# Mutating a minibinder against a Bradyrhizobium DUF309 protein

Target, a DUF309 domain-containing protein from Bradyrhizobium (possibly one domain of it): MEGLRGPLPHLRYGLALNDRGYFWESQEVLEAVWAAAPQGGRERILLRACIQIANANLRLRMQKAHSAARLFGDALGELRSLTSRKAAPAGDGFVESFPIPALTALLQAKLGRPQLSKADWIAISAIVRS

Starting minibinder, 85 residues: SEELEELREIKRRFKREGRKSREGFIDFLKDHPELVEIFFKFADGESDEEILEDLEELDEESLEAIIDDMEHQLDFMEERLRRNQ

Predicted starting complex, target first:
Amino acid sequence: MEGLRGPLPHLRYGLALNDRGYFWESQEVLEAVWAAAPQGGRERILLRACIQIANANLRLRMQKAHSAARLFGDALGELRSLTSRKAAPAGDGFVESFPIPALTALLQAKLGRPQLSKADWIAISAIVRS
Amino acid sequence: SEELEELREIKRRFKREGRKSREGFIDFLKDHPELVEIFFKFADGESDEEILEDLEELDEESLEAIIDDMEHQLDFMEERLRRNQ
């Protein structure tokens, strides 16, 4: 009966990988969840934002601060578009419970810095848990 | 499968030489350009040579984190291939 549980455990696992510093694995897992999500749905937008953050974290590790800032900006744009969309009638499962305002505020704070450093990577799972 | 065995050989080479030093890691990646494309292809359009130069110039802590991350990703790729047989 486990085949119909939906994507939430895989989402949580992918976010935990990011927070442990396994940014490539995180992207791979989140991309698989993204591919399984309904096209055009709010789930795909949220997952894209998370994937962009994991990629940006890798770029900060590579000392590519400009590239990371662009990806954080893209993620911020995706999250802002979520707040302007109505939830689907069938529900948004993990989107409804995701702390979008908190992640949005963190992205805004990071992009407000004059320059990013590798210490500015974003732990996503820690935000979800809090 | 042939793909799984190729990945296992890549992992053995990585553990033997690529994980041991900066020089070993860079040489490993030079011999495996497909991994440079998989792990480091960025939207910026950087060439393989530019990527390798960036890795050579990283501080030791950042490079060690990247090497550890690659080891974990190779394990993940192997597990995924085993499941898809």
């Amino acid at each position: 009966m486990e085949g119909l549980r939906g994507p939430l455990p895989h989402l949580r696992y992918g976010l935990a990988l990011n927070d442990r510093g396994y940014f490539w694995e995180s992207q791979e897992v989140l991309e698989a969840v993204w591919a399984a999500a309904p096209q055009g749905g709010r789930e795909r937008i949220l997952l894209r934002a998370c994937i962009q953050i994991a990629n940006a974290n890798l770029r900060l590790r590579m000392q590519k601060a400009h590239s990371a800032a662009r990806l954080f900006g893209d993620a911020l744009g995706e999250l802002r578009s979520l707040t302007s969309r109505k939830a689907a009638p069938a529900g948004d499962g993990f989107v409804e419970s995701f702390p979008i305002p908190a992640l949005t505020a963190l992205l805004q704070a990071k992009l407000g810095r004059p320059q990013l450093s590798k210490a500015d990577w974003i732990a996503i799972s820690a935000i979800v848990r809090s | 499968s042939e793909e799984l065995e190729e990945l296992r050989e890549i992992k053995r080479r990585f553990k033997r030489e690529g994980r041991k030093s900066r020089e070993g890691f860079i040489d490993f990646l030079k011999d495996h350009p497909e991994l440079v494309e998989i792990f480091f292809k960025f939207a910026d359009g950087e060439s393989d040579e530019e990527i390798l130069e960036d890795l050579e110039e990283l501080d030791e802590e950042s490079l060690e984190a990247i090497i550890d991350d690659m080891e974990h990703q190779l394990d993940f790729m192997e597990e995924r291939l085993r499941r898809n047989q």

The target site combines aromatic Tyr22 and Trp24, acidic Glu25 and Glu28, and a largely basic stretch where Arg59, Arg61 and Lys64 surround Met62. The binder meets it with helices 3 to 5 and their connecting loops.

Every structure here is a prediction, and every binding outcome is inferred from those structures without measurement. Each mutant is built on and compared with the current lead, the best design so far, and its mutations are kept only if it does better.

## F42N and F76Y

Q: What do F42N and F76Y do to the starting design?

A: Computed binding goes up sharply, making this the current lead. Binder loop residue 42 stays against target Arg59 but leaves Met62, while Tyr76 in helix 5 keeps the phenylalanine's contacts with target Glu25, Glu28 and Val29. More polar side chains may suit these charged neighbors, though neither mutation is tested alone.

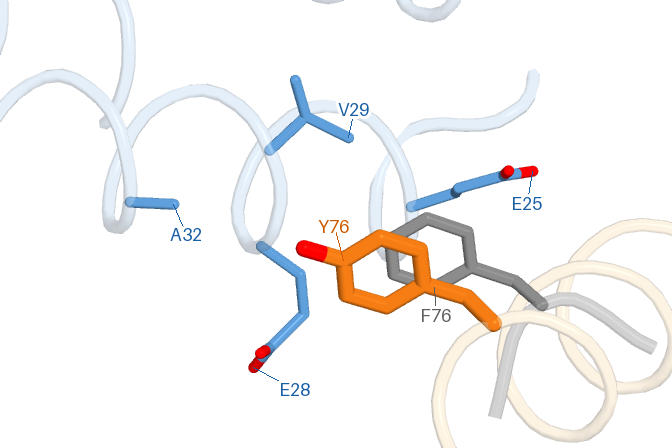
F76Y beside target Glu25, Glu28 and Val29, with the old side chain gray, the new one orange and target residues blue. The close-ups each come from a single predicted structure, whose polar contacts are dashed; the text goes by what most predictions agree on, which may be fewer bonds.

## D69E

Q: How does D69E, in helix 5, fare?

A: The predicted effect is strongly negative. Binder Asp69 lies against target Tyr22 and Trp24 and hydrogen-bonds to the backbone of Phe23 and Trp24. The longer glutamate keeps the salt bridge to target Arg61 but gives up those contacts, and the binder shifts, pulling its Phe39 and Phe40 off target Trp24.

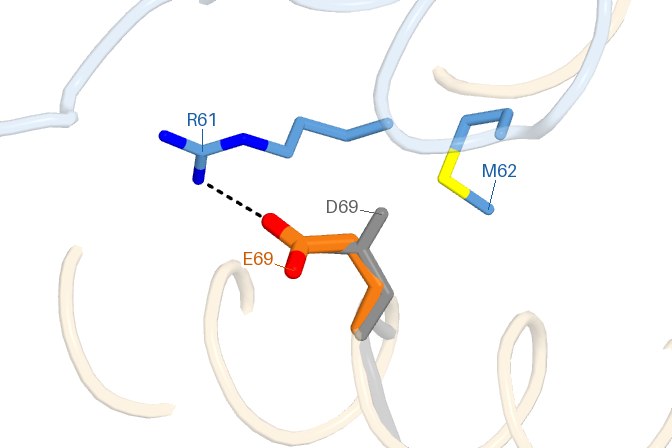
D69E near target Arg61 and Met62, with the old binder laid onto the new pose.

## F40I

Q: What follows from the loop mutation F40I?

A: Computed binding goes up, and Ile40 joins the current lead. Phe40 rests against target Trp24 and Met62, whereas isoleucine merely grazes Arg59. The benefit may be indirect: binder Lys41 gains a salt bridge to target Glu31, and binder Leu55 regains contact with target Met62.

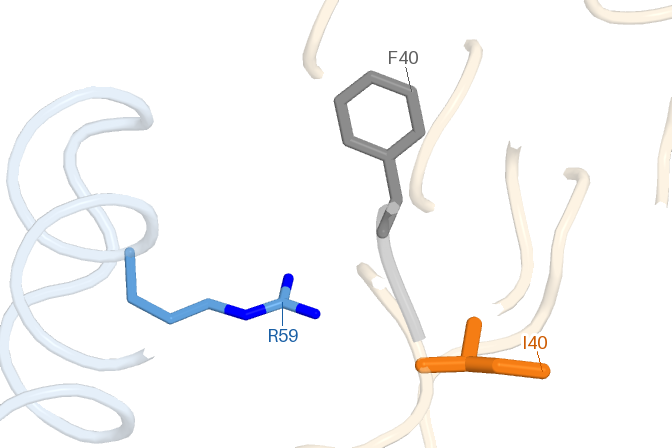
F40I near target Arg59, with the old binder laid onto the new pose.

## D69E

Q: What does D69E do with Ile40 in place?

A: Computed binding goes down steeply. Glutamate keeps the hydrogen bonds to the target backbone and trades an awkward closeness to target Glu25 for a salt bridge with Arg61. That looks favorable, but binder Gln73 and Tyr76 lose contact with target Glu28 and Val29 respectively, suggesting that the extra length disturbs the helix's fit.

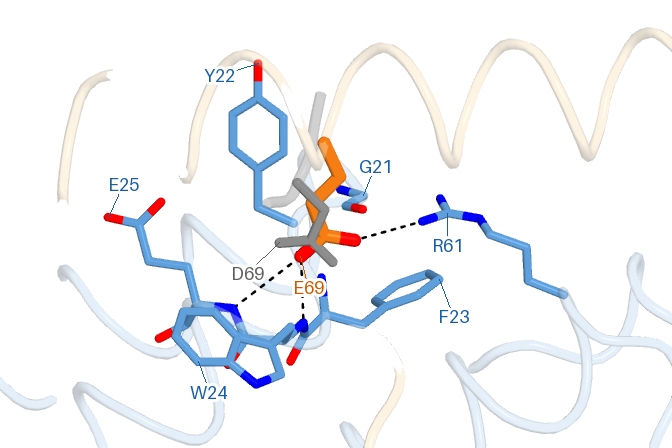
D69E with target Gly21 through Glu25 and Arg61.

## A65R

Q: Does A65R, in helix 5, make a difference?

A: The predicted effect is neutral, so Ala65 stays. Both side chains touch target Arg61. Arginine brings a like charge close to it, but may be flexible enough to limit the repulsion.

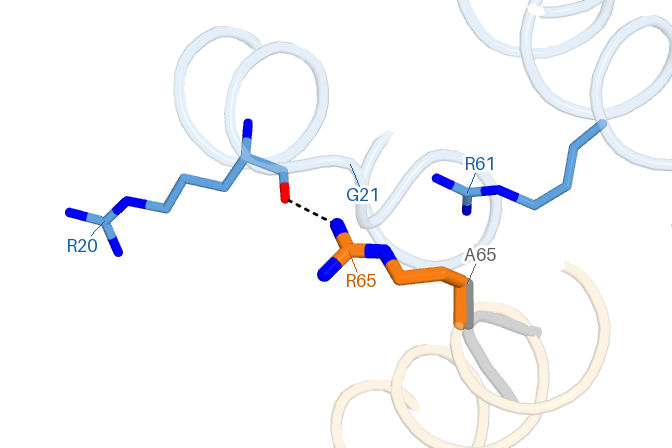
A65R near target Arg20, Gly21 and Arg61.

## H72Y

Q: What comes of H72Y, further along that helix?

A: The predicted effect is heavily negative, and the mutant cannot be placed reliably on the target. Binder His72 nestles against target Tyr22 and Glu25, hydrogen-bonding to both. A larger tyrosine probably cannot reproduce that geometry.

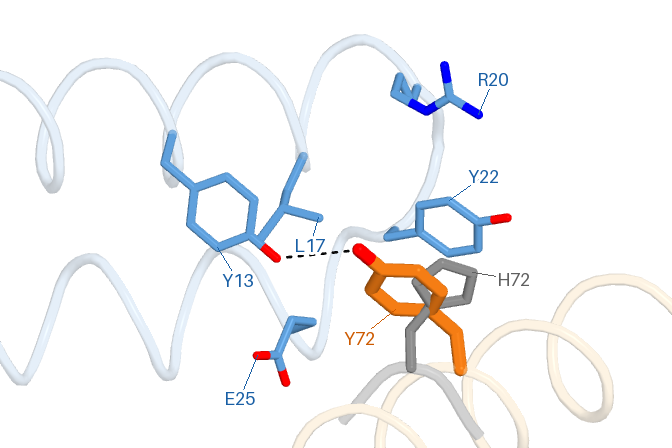
H72Y with target Tyr22, Glu25 and nearby residues.

## D48L and D69E

Q: How do D48L and D69E behave together?

A: Computed binding goes down. Binder residue 48, in helix 4, has no lasting target contact in either form. Glu69 again pairs with target Arg61, while binder His72 loses its hydrogen bond to target Tyr22. The contacts do not explain why the drop is smaller than with D69E alone.

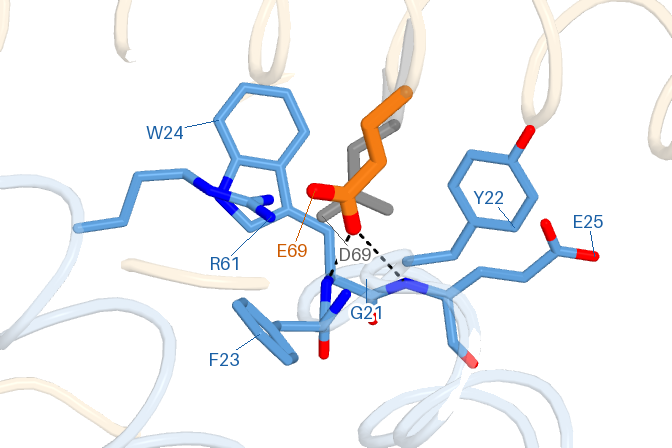
D69E with target Gly21 through Glu25 and Arg61.

## D54G and D68N

Q: What is the result of D54G with D68N?

A: The predicted effect is large and negative. Glycine removes binder Asp54's salt bridge to target Lys64 and may loosen helix 4, whose Leu55 leaves target Met62. Binder residue 68 only brushes target Tyr22 before and after, so D54G is the likelier cause, though it is not isolated.

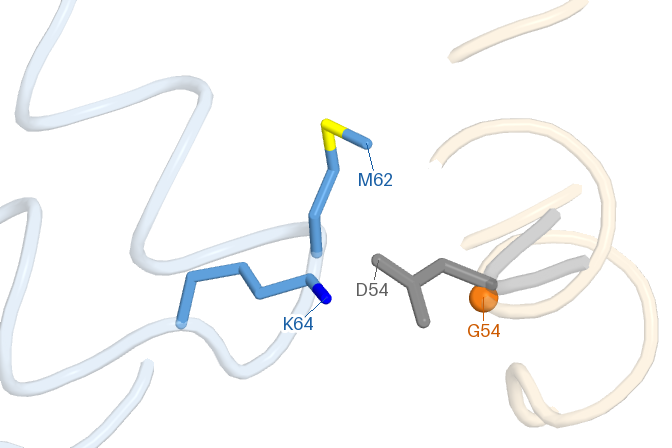
D54G near target Met62 and Lys64.

## F39E and R80F

Q: Where do F39E and R80F take the design?

A: Computed binding holds steady, and neither mutation is kept. Phe39, in helix 3, lies against target Trp24 and Leu58; Glu39 instead makes a backbone hydrogen bond to target Glu31. Binder residue 80 loses a marginal contact with target Ala32. The binder shifts so that its Leu35 and Val36 meet target Trp24, perhaps compensating for the missing ring.

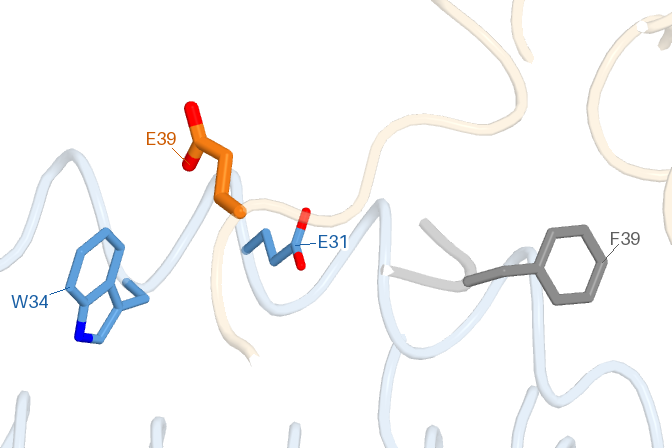
F39E near target Glu31 and Trp34, with the old binder laid onto the new pose.

## F39V and D69V

Q: What happens with F39V and D69V?

A: Computed binding goes down markedly, with no dependable pose. Valine offers less surface than Phe39 to target Trp24 and Leu58, and its side chain cannot make Asp69's hydrogen bonds to the target backbone. Either loss could matter.

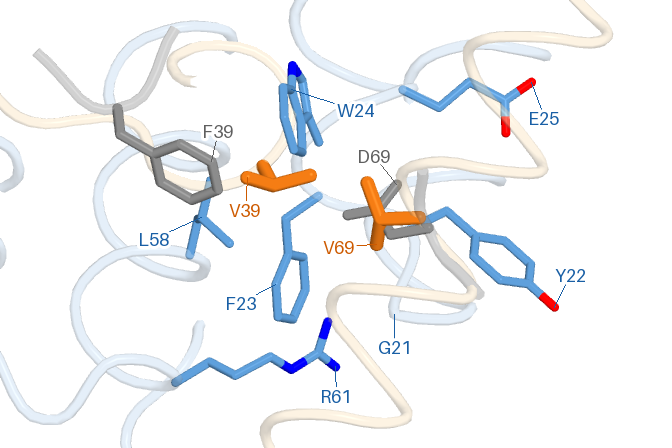
D69V and F39V around target Trp24, Leu58 and Arg61, with the mutant laid onto the earlier pose.

## L58H and D59G

Q: What about the loop mutations L58H and D59G?

A: The predicted effect is severely negative, and the binder's placement becomes uncertain. Binder Leu58 covers target Met62 and Gln63, while binder Asp59 hydrogen-bonds to target Gln63 and pairs with Lys118. Replacing both plausibly removes hydrophobic and electrostatic support together.

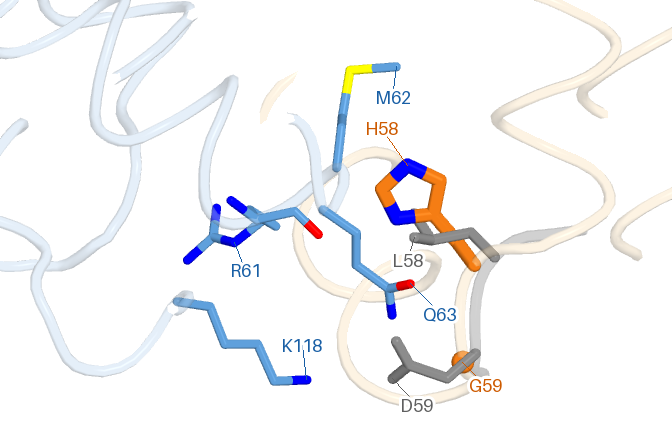
L58H and D59G near target Met62, Gln63 and Lys118, with the mutant laid onto the earlier pose.

## Y76Q

Q: How does the design respond to Y76Q?

A: Computed binding is essentially unchanged, and Tyr76 remains. Glutamine gives up the ring's packing with target Glu25, Glu28 and Val29, just skimming Tyr13 and Glu25. An aromatic ring seems dispensable here.

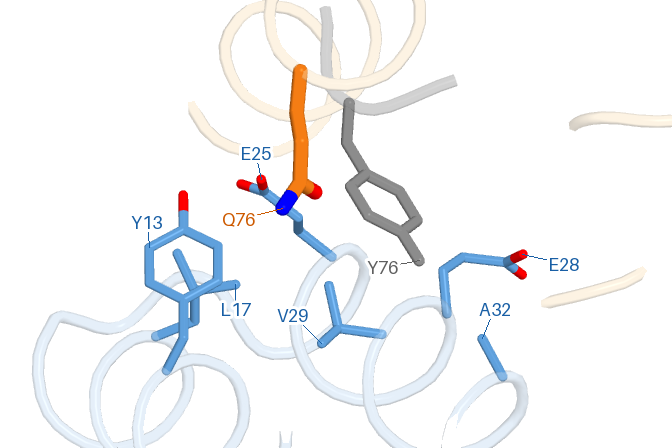
Y76Q with target Tyr13, Glu25, Glu28, Val29 and their neighbors.

## E46Q and Y76R

Q: What do E46Q and Y76R bring?

A: Computed binding goes down a long way. Neutralizing binder loop residue 46 removes salt bridges to target Arg59 and Lys64. Arg76 gains one to target Glu25, but the pose moves and binder His72 loses its hydrogen bond to target Tyr22. The new charge pair apparently cannot offset the losses.

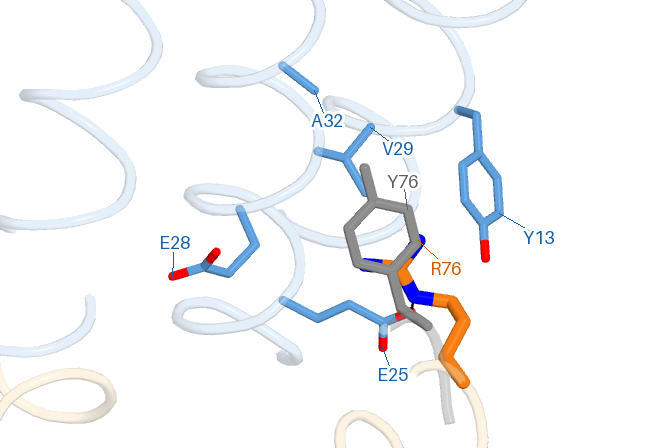
Y76R with target Glu25, Glu28, Val29 and their neighbors.

## D69E and Q73M

Q: How does D69E fare alongside Q73M?

A: The predicted effect is strongly positive, and both mutations enter the current lead. Binder residue 73 moves from target Glu25 and Glu28 to Trp24, a natural partner for methionine. Glu69 bridges to target Arg61, lies against Tyr22 and Phe23, and hydrogen-bonds to the Trp24 backbone. Binder Ile38 and Tyr76 also gain contacts with that tryptophan.

D69E alone is strongly negative on the same parent, so Q73M makes the difference, perhaps by letting the helix settle around the longer acid. Q73M is not tested alone.

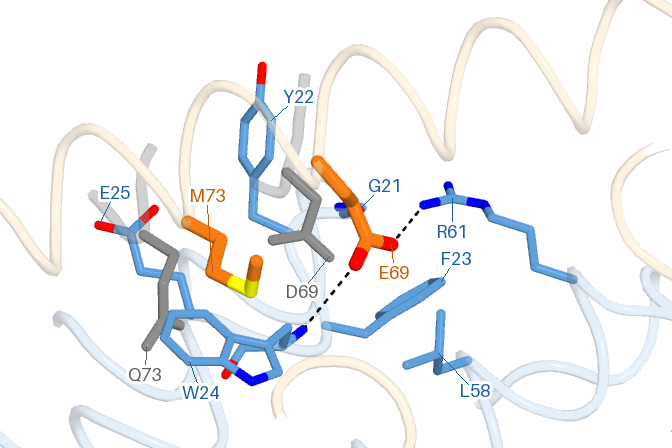
D69E and Q73M with target Gly21 through Glu25, Leu58 and Arg61.

## A43S

Q: What does A43S do in the loop?

A: Computed binding goes down. Alanine barely reaches target Arg59, and serine adds only a faint contact with Arg70. Binder Ile40 even gains a backbone hydrogen bond to target Arg59, so the contacts leave this decline unexplained.

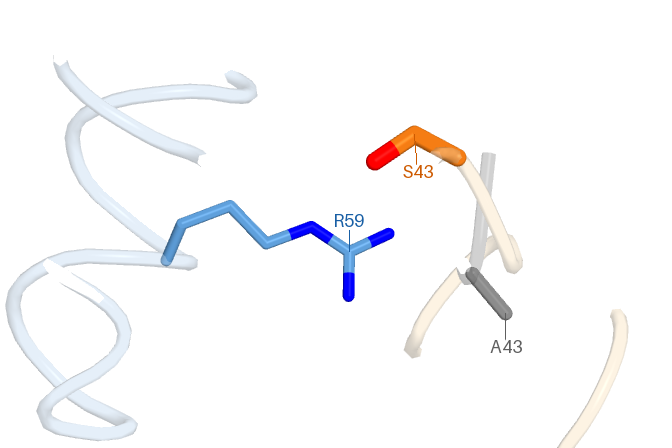
A43S beside target Arg59.

## M73E and Y76W

Q: What is the outcome of M73E with Y76W?

A: The predicted effect is sharply negative. Binder Glu73 still touches target Trp24 but puts a negative charge near Glu28. Trp76 keeps contact with target Glu28 while losing Trp24 and Glu25. Repulsion and extra bulk may both contribute.

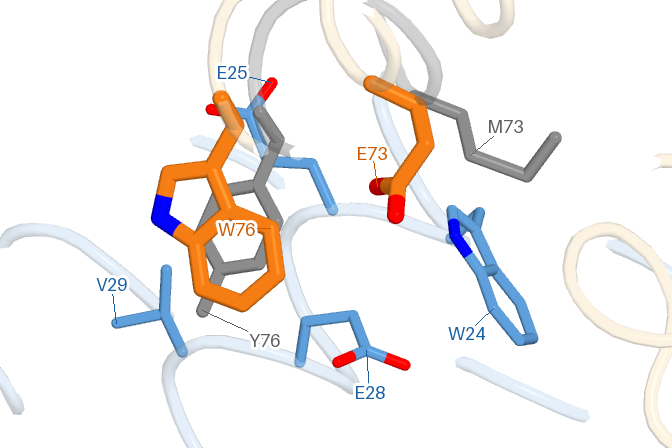
Y76W and M73E with target Trp24, Glu25, Glu28 and Val29.

## K41T and E69V

Q: How do K41T and E69V turn out?

A: Computed binding goes down drastically, and no trustworthy pose emerges. The mutant removes charges that complement the target: binder Lys41 pairs with target Glu28 and Glu31, and binder Glu69 with target Arg61. Their separate contributions are unknown.

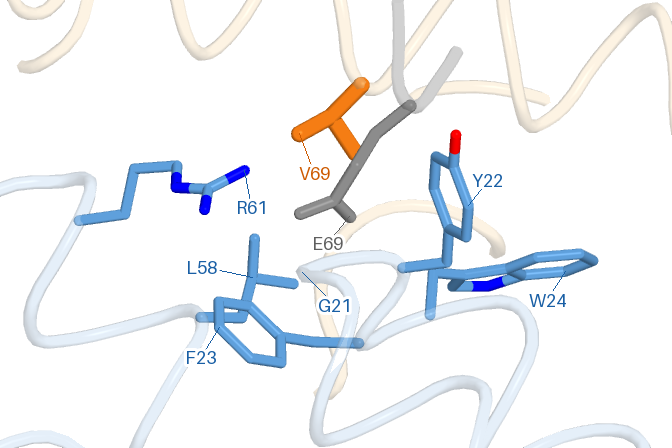
E69V with target Gly21 through Trp24, Leu58 and Arg61.

## A43Q and E69M

Q: What follows from A43Q and E69M?

A: The predicted effect is negative by a wide margin. Binder Gln43 has no steady target contact. Met69 fits against target Phe23, Leu58 and Arg61 but lacks the salt bridge and backbone hydrogen bond. Packing alone probably cannot replace the acid, although A43Q may share responsibility.

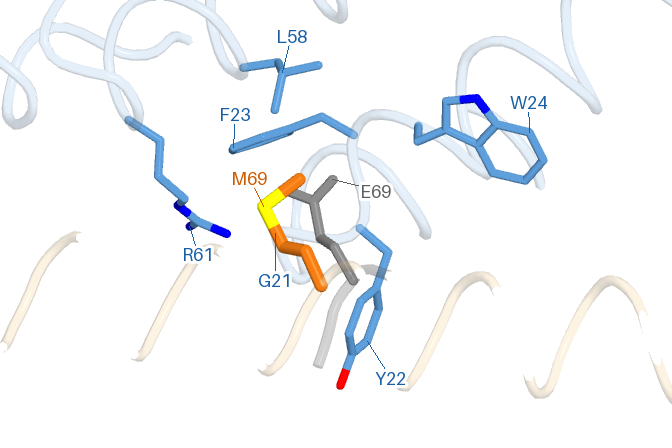
E69M with target Gly21 through Trp24, Leu58 and Arg61.

## E46D and M73G

Q: What changes with E46D and M73G?

A: Computed binding stays about level, so the current lead stands. The shorter Asp46 keeps its salt bridge to target Lys64 but loses Arg59. Gly73 hardly touches target Trp24, which binder Met77 now contacts. The earlier benefit of Q73M may therefore owe as much to removing glutamine as to adding methionine.

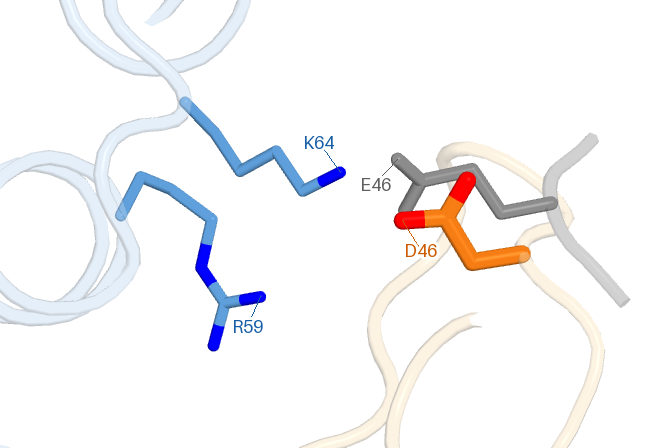
E46D near target Arg59 and Lys64.

## The final design

The best design overall is the D69E and Q73M mutant, which also carries F40I, F42N and F76Y. Its computed binding is far above that of the start, and its interface is confidently predicted.

Final sequence: SEELEELREIKRRFKREGRKSREGFIDFLKDHPELVEIFIKNADGESDEEILEDLEELDEESLEAIIDEMEHMLDYMEERLRRNQ

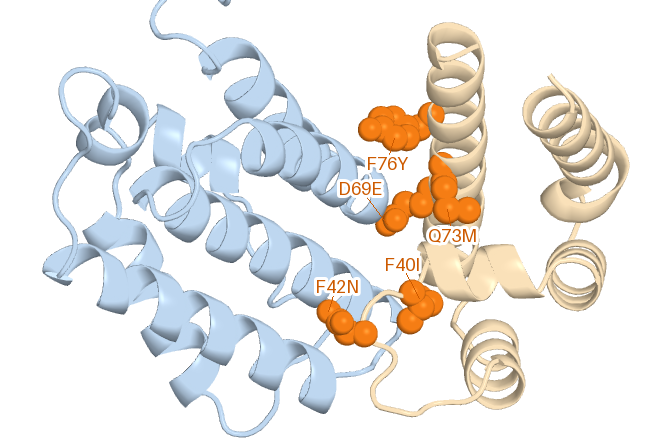
The whole final complex, with the target pale blue, the binder pale orange and side chains that differ from the start as orange spheres.

## What this target wants

The predictions favor hydrophobic cover for target Trp24, supplied by binder Ile38, Phe39, Met73 and Tyr76, and for target Met62, supplied by binder Ile40, Leu55 and Leu58. Some of the Trp24 cover appears replaceable when neighboring residues take over.

Next to it, they favor histidine at binder position 72 and an acid at 69 that reaches the target backbone around Trp24. Glutamate there is favored with methionine or glycine at 73, while aspartate does better beside Gln73.

They also favor complementary charges: acids at binder positions 46, 54 and 59 facing target Lys64 and Lys118, and Lys41 facing target Glu28 and Glu31. This evidence comes from paired mutations, so individual contributions remain uncertain.

The predictions argue against removing those charges, hydrophobic residues at binder position 69, tyrosine at 72, serine at 43, and Glu73 combined with Trp76. A new salt bridge is no guarantee of better computed binding when neighboring contacts are lost.